A minibinder against procollagen-lysine 5-dioxygenase

The starting design was a 75-residue minibinder that laid its strands and one loop against a largely aromatic surface of procollagen-lysine 5-dioxygenase. All structures and binding outcomes here are predictions from modeled interfaces, not measurements.

Target sequence: MCVFQDEELPEACKKDPECDYYFSIDSDVALTNPDTLRILIEENKSVIAPMLSKHGKLWSNFWGALSPEGFYSRSEDYIEIVQGKRMGLWNVPYITQAYLIKGSVLRSKLSQVSLYVDQEMDPDMVFCRSIRDQGVFMFVSNRDEFGRLVASSNFNTSRLHPDMWQIFDNPVDWKEKYISANYSKIFEDDKSFVEQPCPDVYWFPAFSEKMCDHLVETMEDNGGWSGGSHKDERLAGGYENVPTVDIHMNQIGFEKEWLKFLKEYIVPVTEKLYPGYYPKAQAIMNFVVRYRPDEQPSLRPHHDSSTFTINIALNSKGTDYEGGGCRFLRYDCKVESPRKGWSFMHPGRLTHYHEGLPTTRGTRYIMVSFVDP

Starting binder sequence: MEVFIAMLKSDVKTFKRMIKELNRDLGTNIEILQIQRPANTDRAAVPADMEPEELEIYEEGFERYGIPVKVLEVV

Here is the predicted structure of the unmutated complex.
């Protein structure tokens, strides 16, 4: 059995009598079922697509109806099919993004057809109309879970950990992967999951270890760590710009996802810990800091330009680095043993003058957000 | 939210230019996924998935660039 796959044109399969199938898959498809190709082949259809949708959305890789004017739209059963309330093989007028075509059909009924080229019609519409014009039926299968349509970005294949970006499209699985298993315990009466190491400084579990690892790996894969030139545009009124070696969330195209995280997971904690504050989680300074003895090992005493600062430890003292930690000078109070995945939350203004203690060995990573009301 | 943006085929080139200029000027990454341009009509339809704040930006853009459109929610 010979399967031509991916971005090759079907013309290669047409010319090769040993080509049994042509499988097309676009870059915005994330297949999660390793049996996808086998399942589609076993359905034994001339043209078949796995059903794919955006998580939490009704957008999919098919349309169920076609108007006399040539516009595709939802059929009456579309929502039931996309939501999996009705399972089966569905004859449809339009498929896109991922599909399988029999090689024998390409060499017979479709042999003389230019599948993707027409002067007045887009390639996907040409594809579907051309196939229908030859009397070939197209099917979409939702009998199995095959995968998802992911939000298109400039280049999804450049992301080392694309699941990190899925907070909108797959919020339940994102939470399971990336939020601490102890997060919900912050809101229970048991005080063991919220500590107060310094006045108005709170310490609580935020990230899973996987989130910490994936964020660090993504930042190091991106590279381009600054020499500390970033500044907070809200520094009118005398707050210091203290340079750091960092990468901002917008440099990796993660800022929208980060703001969603702040809104969903940090705001409820702020409301609990600082009664009377109800922030919108508006933050324009969101960055990962790298500390090394041979780069920037420490951070001189300063005030943050935020209403509240969060500072999440991304790796482990003792294993990955020595030293580190934070000192709040006004209270002569320090935290020398940060916990991976745990967040400090503290006011950013005059009461919380602080410094980053020296990293004496290895590399320390933290995630910092300056959050305003 | 999920919408269709209906416009004249003759306005599609201007619409594409509008999106390119909005992305450049505002630092956004608005993506045009698919434009439906059937052969036997002068109309085009653009499916889009956008936040309400993004729709306001689009509506100002349509007025500024002179593109009469109809925004239809997908049911």

Binder Q36 hydrogen-bonded to the backbone of target Y72, while binder P38 rested on target G70, F71 and M125. Other side chains covered target W59 and W63, and binder E2, R37 and D49 formed salt bridges with target R74, D122 and K57, respectively. Each variant was made from, and compared with, the best design so far, called the template.

The first variant changed P to L at position 47 and E to D at position 73, both in strands. P47 had rested on target W59, while E73 had no steady contact. Computed binding went up, and both mutations entered the template. L47 reached target W63 as well as W59, whereas D73 only grazed target R74. Leucine probably covered the tryptophans better, although neither mutation was tested alone.

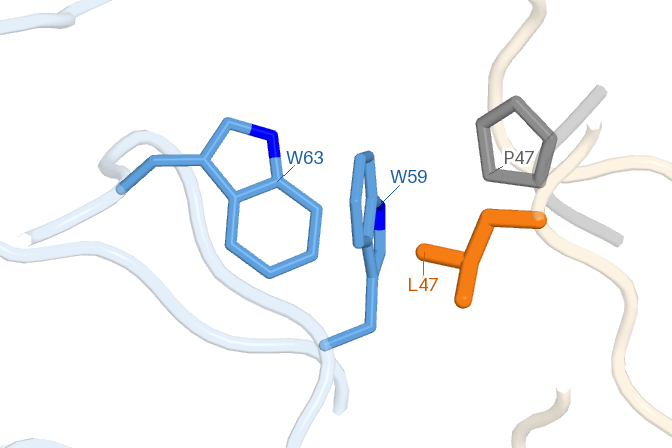
P to L at position 47 beside target W59 and W63, with the old side chain gray, the new one orange and target residues blue. Each close-up shows one of several predicted models, with close polar atoms joined by dashes; the text follows the consensus of the predictions, so the two can differ.

Next came A to K at position 44, a strand site that had brushed target F71. This variant was expected to be a much weaker binder. It could not be placed reliably on the target, so a poor fit of the long, charged lysine near the ring is only a guess.

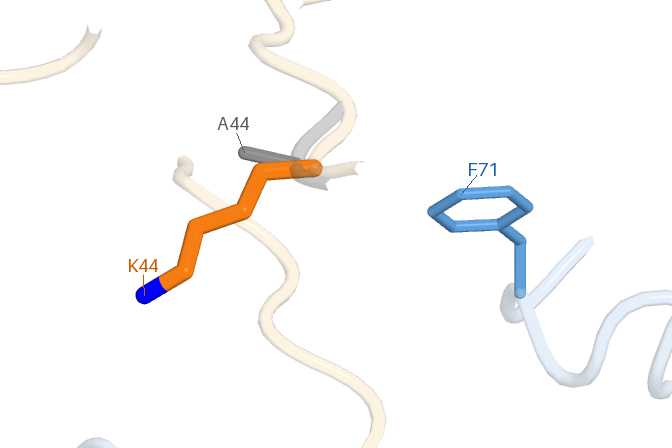
A to K at position 44, near target F71.

Another variant combined I to M at position 35 with Q to E at position 36. I35 had grazed target D122, and Q36 had lain against target Y72 and M125 while making its backbone hydrogen bond. Computed binding went down sharply. No dependable arrangement emerged. Glutamate lacks glutamine's hydrogen-bond donor, which may have mattered, but the methionine could also have contributed.

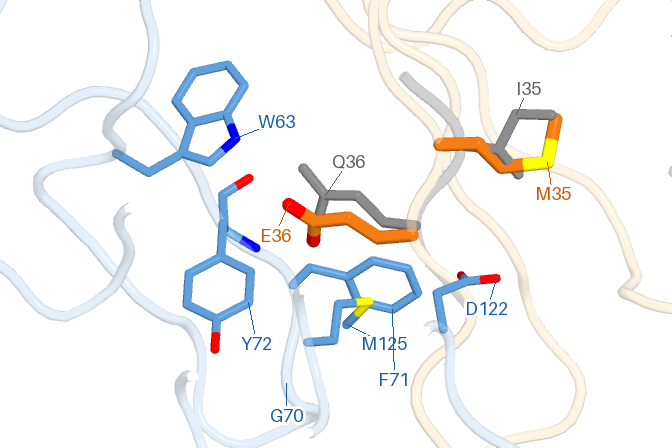
I to M at position 35 and Q to E at position 36, overlaid on the template's pose near target Y72, D122 and M125.

F to Q at position 4 was paired with P to L at position 38. F4 had touched target W63, and the loop proline had covered target G70, F71 and M125. Computed binding was essentially unchanged, and the template was retained. Q4 made no lasting contact, and L38 kept only G70 and F71. The lost contacts may have been dispensable, unless the mutations offset each other.

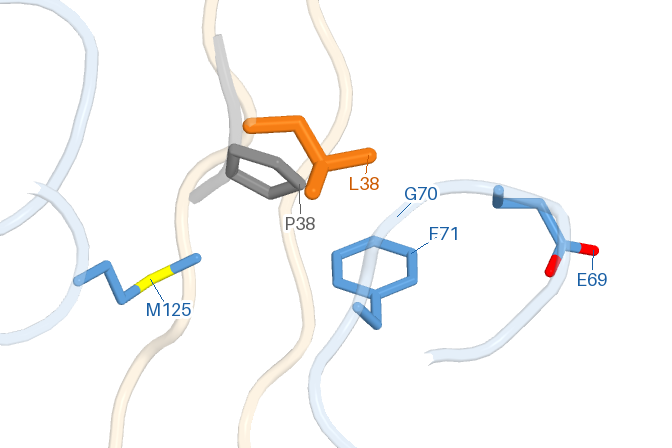
P to L at position 38, with target G70, F71 and M125.

Q to H at position 34 altered a second-strand residue that lay on target W59 and hydrogen-bonded to target W63 and Y94. The result was expected to be a much stronger binder and became the template. H34 kept both hydrogen bonds, added one to target D124 and packed against all three aromatic residues. Binder A39 also gained contact with target M121. Histidine likely suited this site because it combines a flat ring with nitrogens that can donate and accept hydrogen bonds.

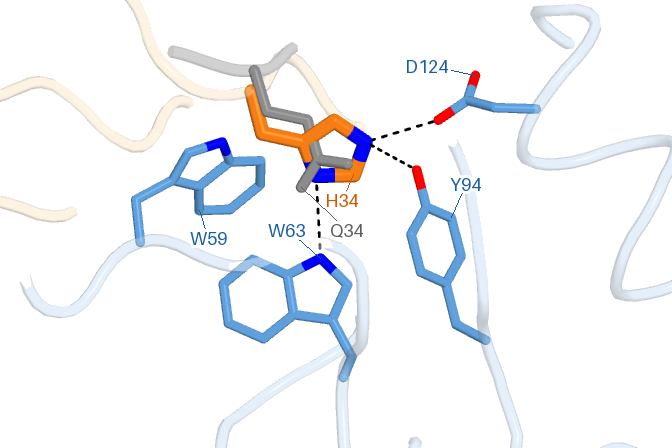
Q to H at position 34 among target W59, W63, Y94 and D124.

The following variant carried F to Y at position 4 and H to Q at position 34. F4 had leaned on target W63, which also lined the aromatic site holding H34. Computed binding fell steeply. Y4 hydrogen-bonded to the backbone of target Y72, but Q34 lacked the bond to target D124 and the packing against target Y94. Reversing the earlier gain probably explained much of the fall.

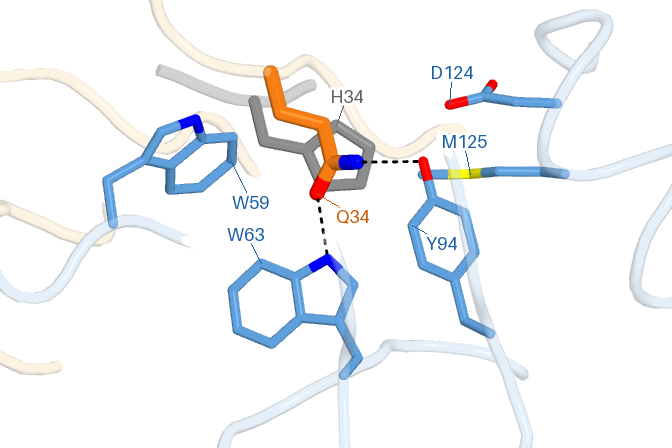
H to Q at position 34, with target W59, W63, Y94 and D124.

P to Q at position 38 came with L to V at position 47. The proline had sat on target G70, F71 and M125, and the leucine on target W59 and W63. A far weaker binder was predicted. Yet Q38 hydrogen-bonded to the G70 backbone and still touched F71 and M125, while V47 retained both tryptophans. These contacts did not explain the loss.

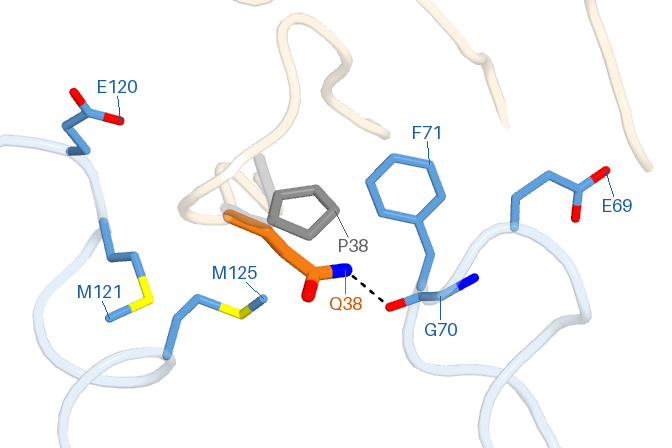
P to Q at position 38 beside target G70, F71 and M125.

E to W at position 2 was tried with A to V at position 45. E2 had paired with target R74 and hydrogen-bonded to the backbone of target W59, while A45 touched target F71. Computed binding went down a long way. W2 spread over target L58, W59, W63 and Y78, and V45 stayed on F71. The added nonpolar contact may not have repaid the lost polar bonds, though valine's share is unknown.

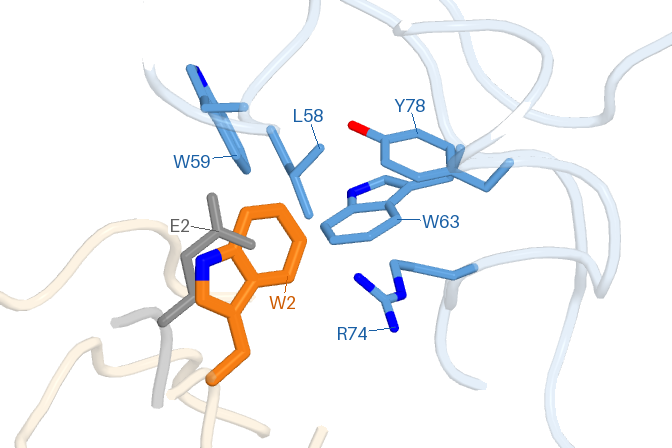
E to W at position 2, with target L58, W59, W63, R74 and Y78.

In the first helix, K to Y at position 9 replaced a residue that skimmed target E120. The variant was expected to be a weaker binder. Y9 scarcely reached target D122, and binder R37 traded its salt bridge with D122 for contacts with E120. Binder P38 also lost target M125, so the cost may have been indirect.

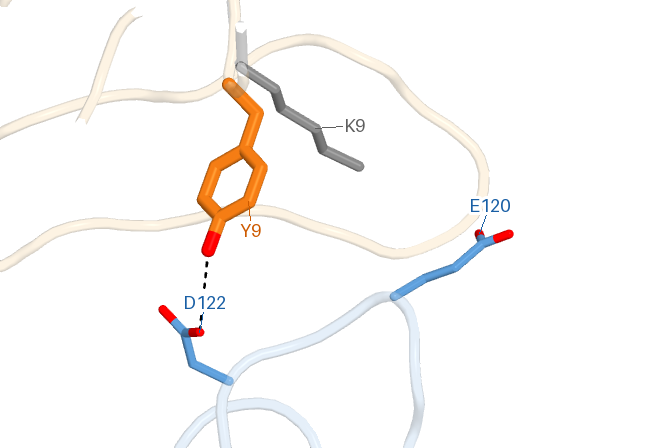
K to Y at position 9 near target E120 and D122.

R to L at position 37 changed the loop residue that formed the salt bridge with target D122. Computed binding dropped heavily. The binder's placement became uncertain, plausibly because leucine offers no positive charge to an acidic part of the target.

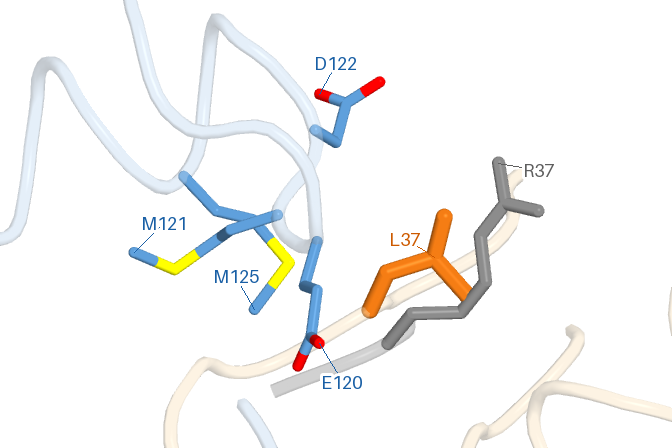
R to L at position 37 beside target E120, M121 and D122.

H to I at position 34 replaced the ring that hydrogen-bonded to target W63, Y94 and D124. This was expected to be a much weaker binder. No trustworthy complex was obtained, but isoleucine's branched, nonpolar side chain cannot make those bonds, which likely accounted for the loss.

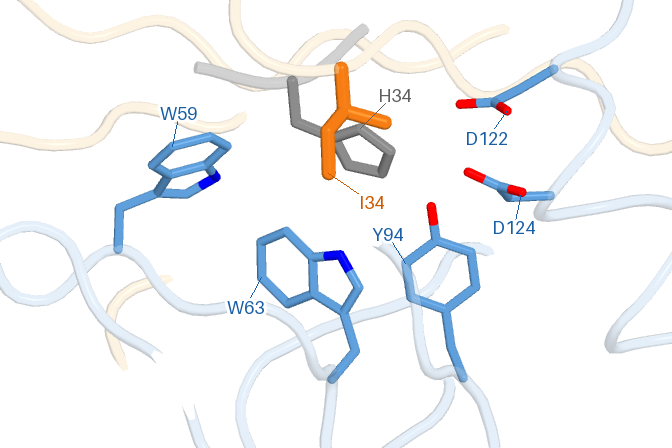
H to I at position 34 among target W59, W63, Y94 and D124.

E to T at position 2 accompanied K to R at position 20. E2 had bonded to target R74 and the W59 backbone, while K20, in the first helix, had no regular partner on the target. Computed binding went down markedly. T2 only brushed target L58 and R74, and R20 found no partner either. Both replacements of E2 had removed its polar bonds, suggesting that these mattered, although neither was tested alone.

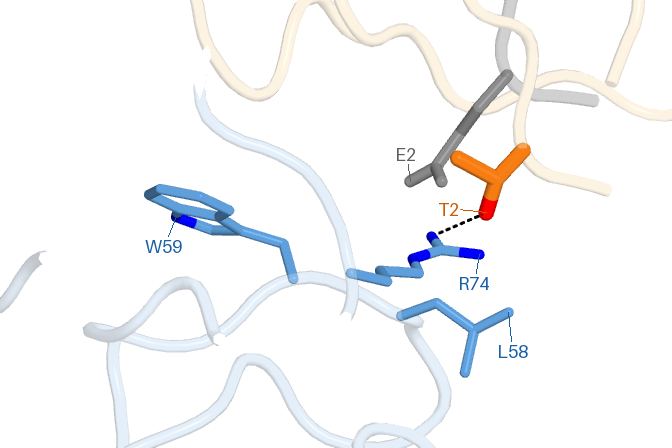
E to T at position 2 near target L58, W59 and R74.

H to Q at position 34 was then combined with N to D at position 40. H34 had occupied the aromatic site, and N40 in the loop had made a backbone hydrogen bond to target E120. The variant was expected to be a far weaker binder. The model settled on no clear arrangement. Losing histidine probably hurt, and an aspartate near E120 may have added repulsion.

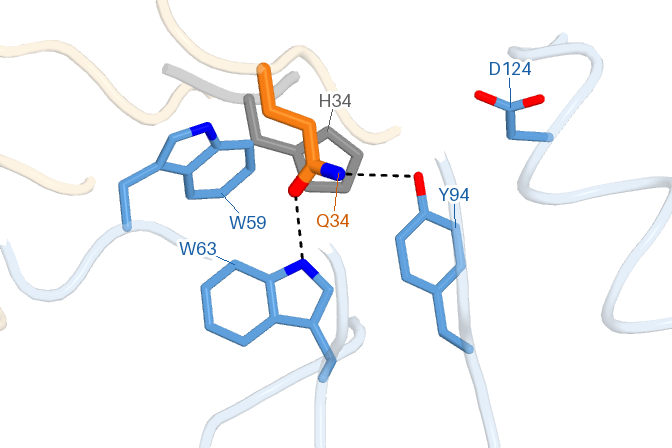
H to Q at position 34 beside target W59, W63, Y94 and D124.

L to Y at position 33 was made together with F to L at position 62. L33, in the second strand, had rested on target W59, while F62, in the second helix, had no lasting target contact. Computed binding went up, and both mutations joined the template. Y33 kept W59 and reached target K54, L62 still made no steady contact, and binder T41 picked up target F71. Tyrosine's broad ring may have spanned the tryptophan and the lysine chain, though an indirect effect of L62 could not be excluded.

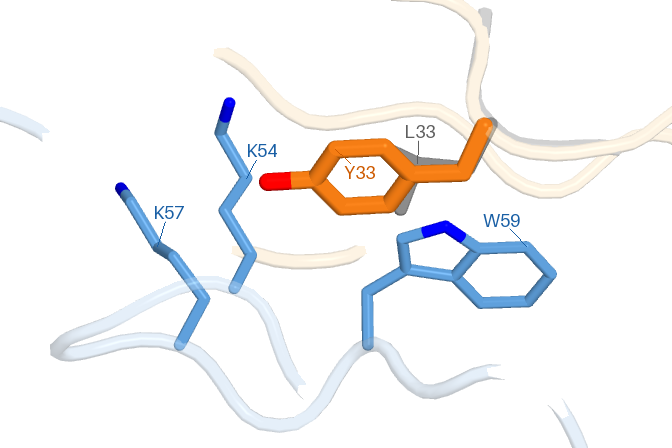
L to Y at position 33, with target K54, K57 and W59.

A further variant changed Y to T at position 33 and V to M at position 75. Y33 had lain against target K54 and W59, and the terminal V75 had grazed target L58. A much weaker binder was expected. T33 held only W59, while M75 met target R74 and I79. Threonine was probably too short to cover the same surface, but the two mutations' effects were not separated.

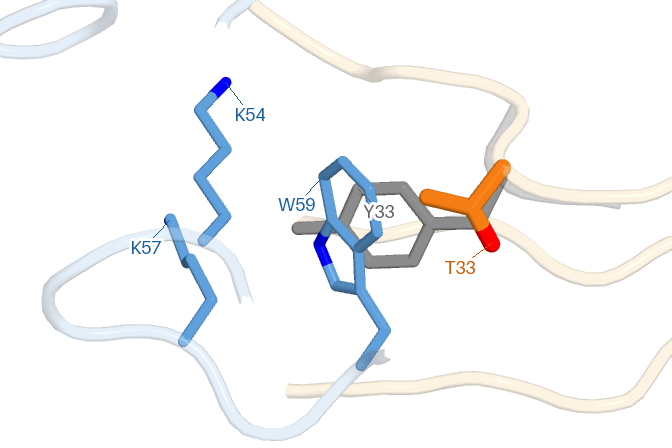
Y to T at position 33 near target K54, K57 and W59.

The best design carried Y33, H34, L47, L62 and D73, and was expected to be a much stronger binder than the starting design.

Final binder sequence: MEVFIAMLKSDVKTFKRMIKELNRDLGTNIEIYHIQRPANTDRAAVLADMEPEELEIYEEGLERYGIPVKVLDVV

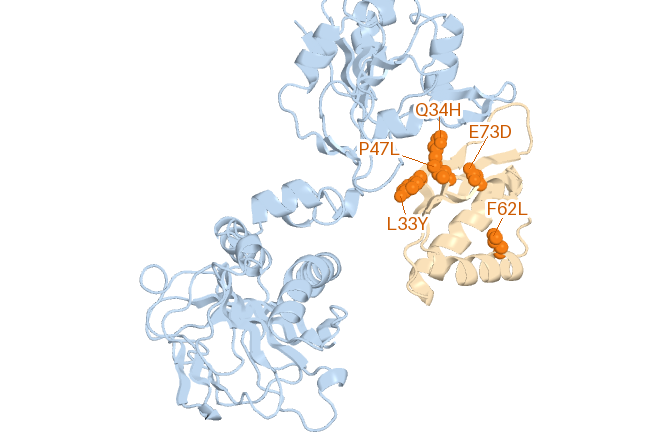
The final complex, with the target pale blue, the binder pale orange and the side chains that differ from the start as orange spheres.

For this target, the predictions most clearly favored histidine at binder position 34, where a polar ring fitted among target W59, W63 and Y94 and bonded to target D124, and arginine at position 37, opposite target D122. Paired mutations gave less direct support for tyrosine at 33 and leucine at 47 over the tryptophan surface, glutamate at 2 facing target R74, and glutamine at 36 bonding to the target Y72 backbone. Near target F71, they favored keeping a small residue at 44 and, less certainly, alanine at 45 and a nonpolar residue at 38. They argued against lysine at 44, tyrosine at 9 and trading the polar anchors at 34 and 37 for purely nonpolar side chains.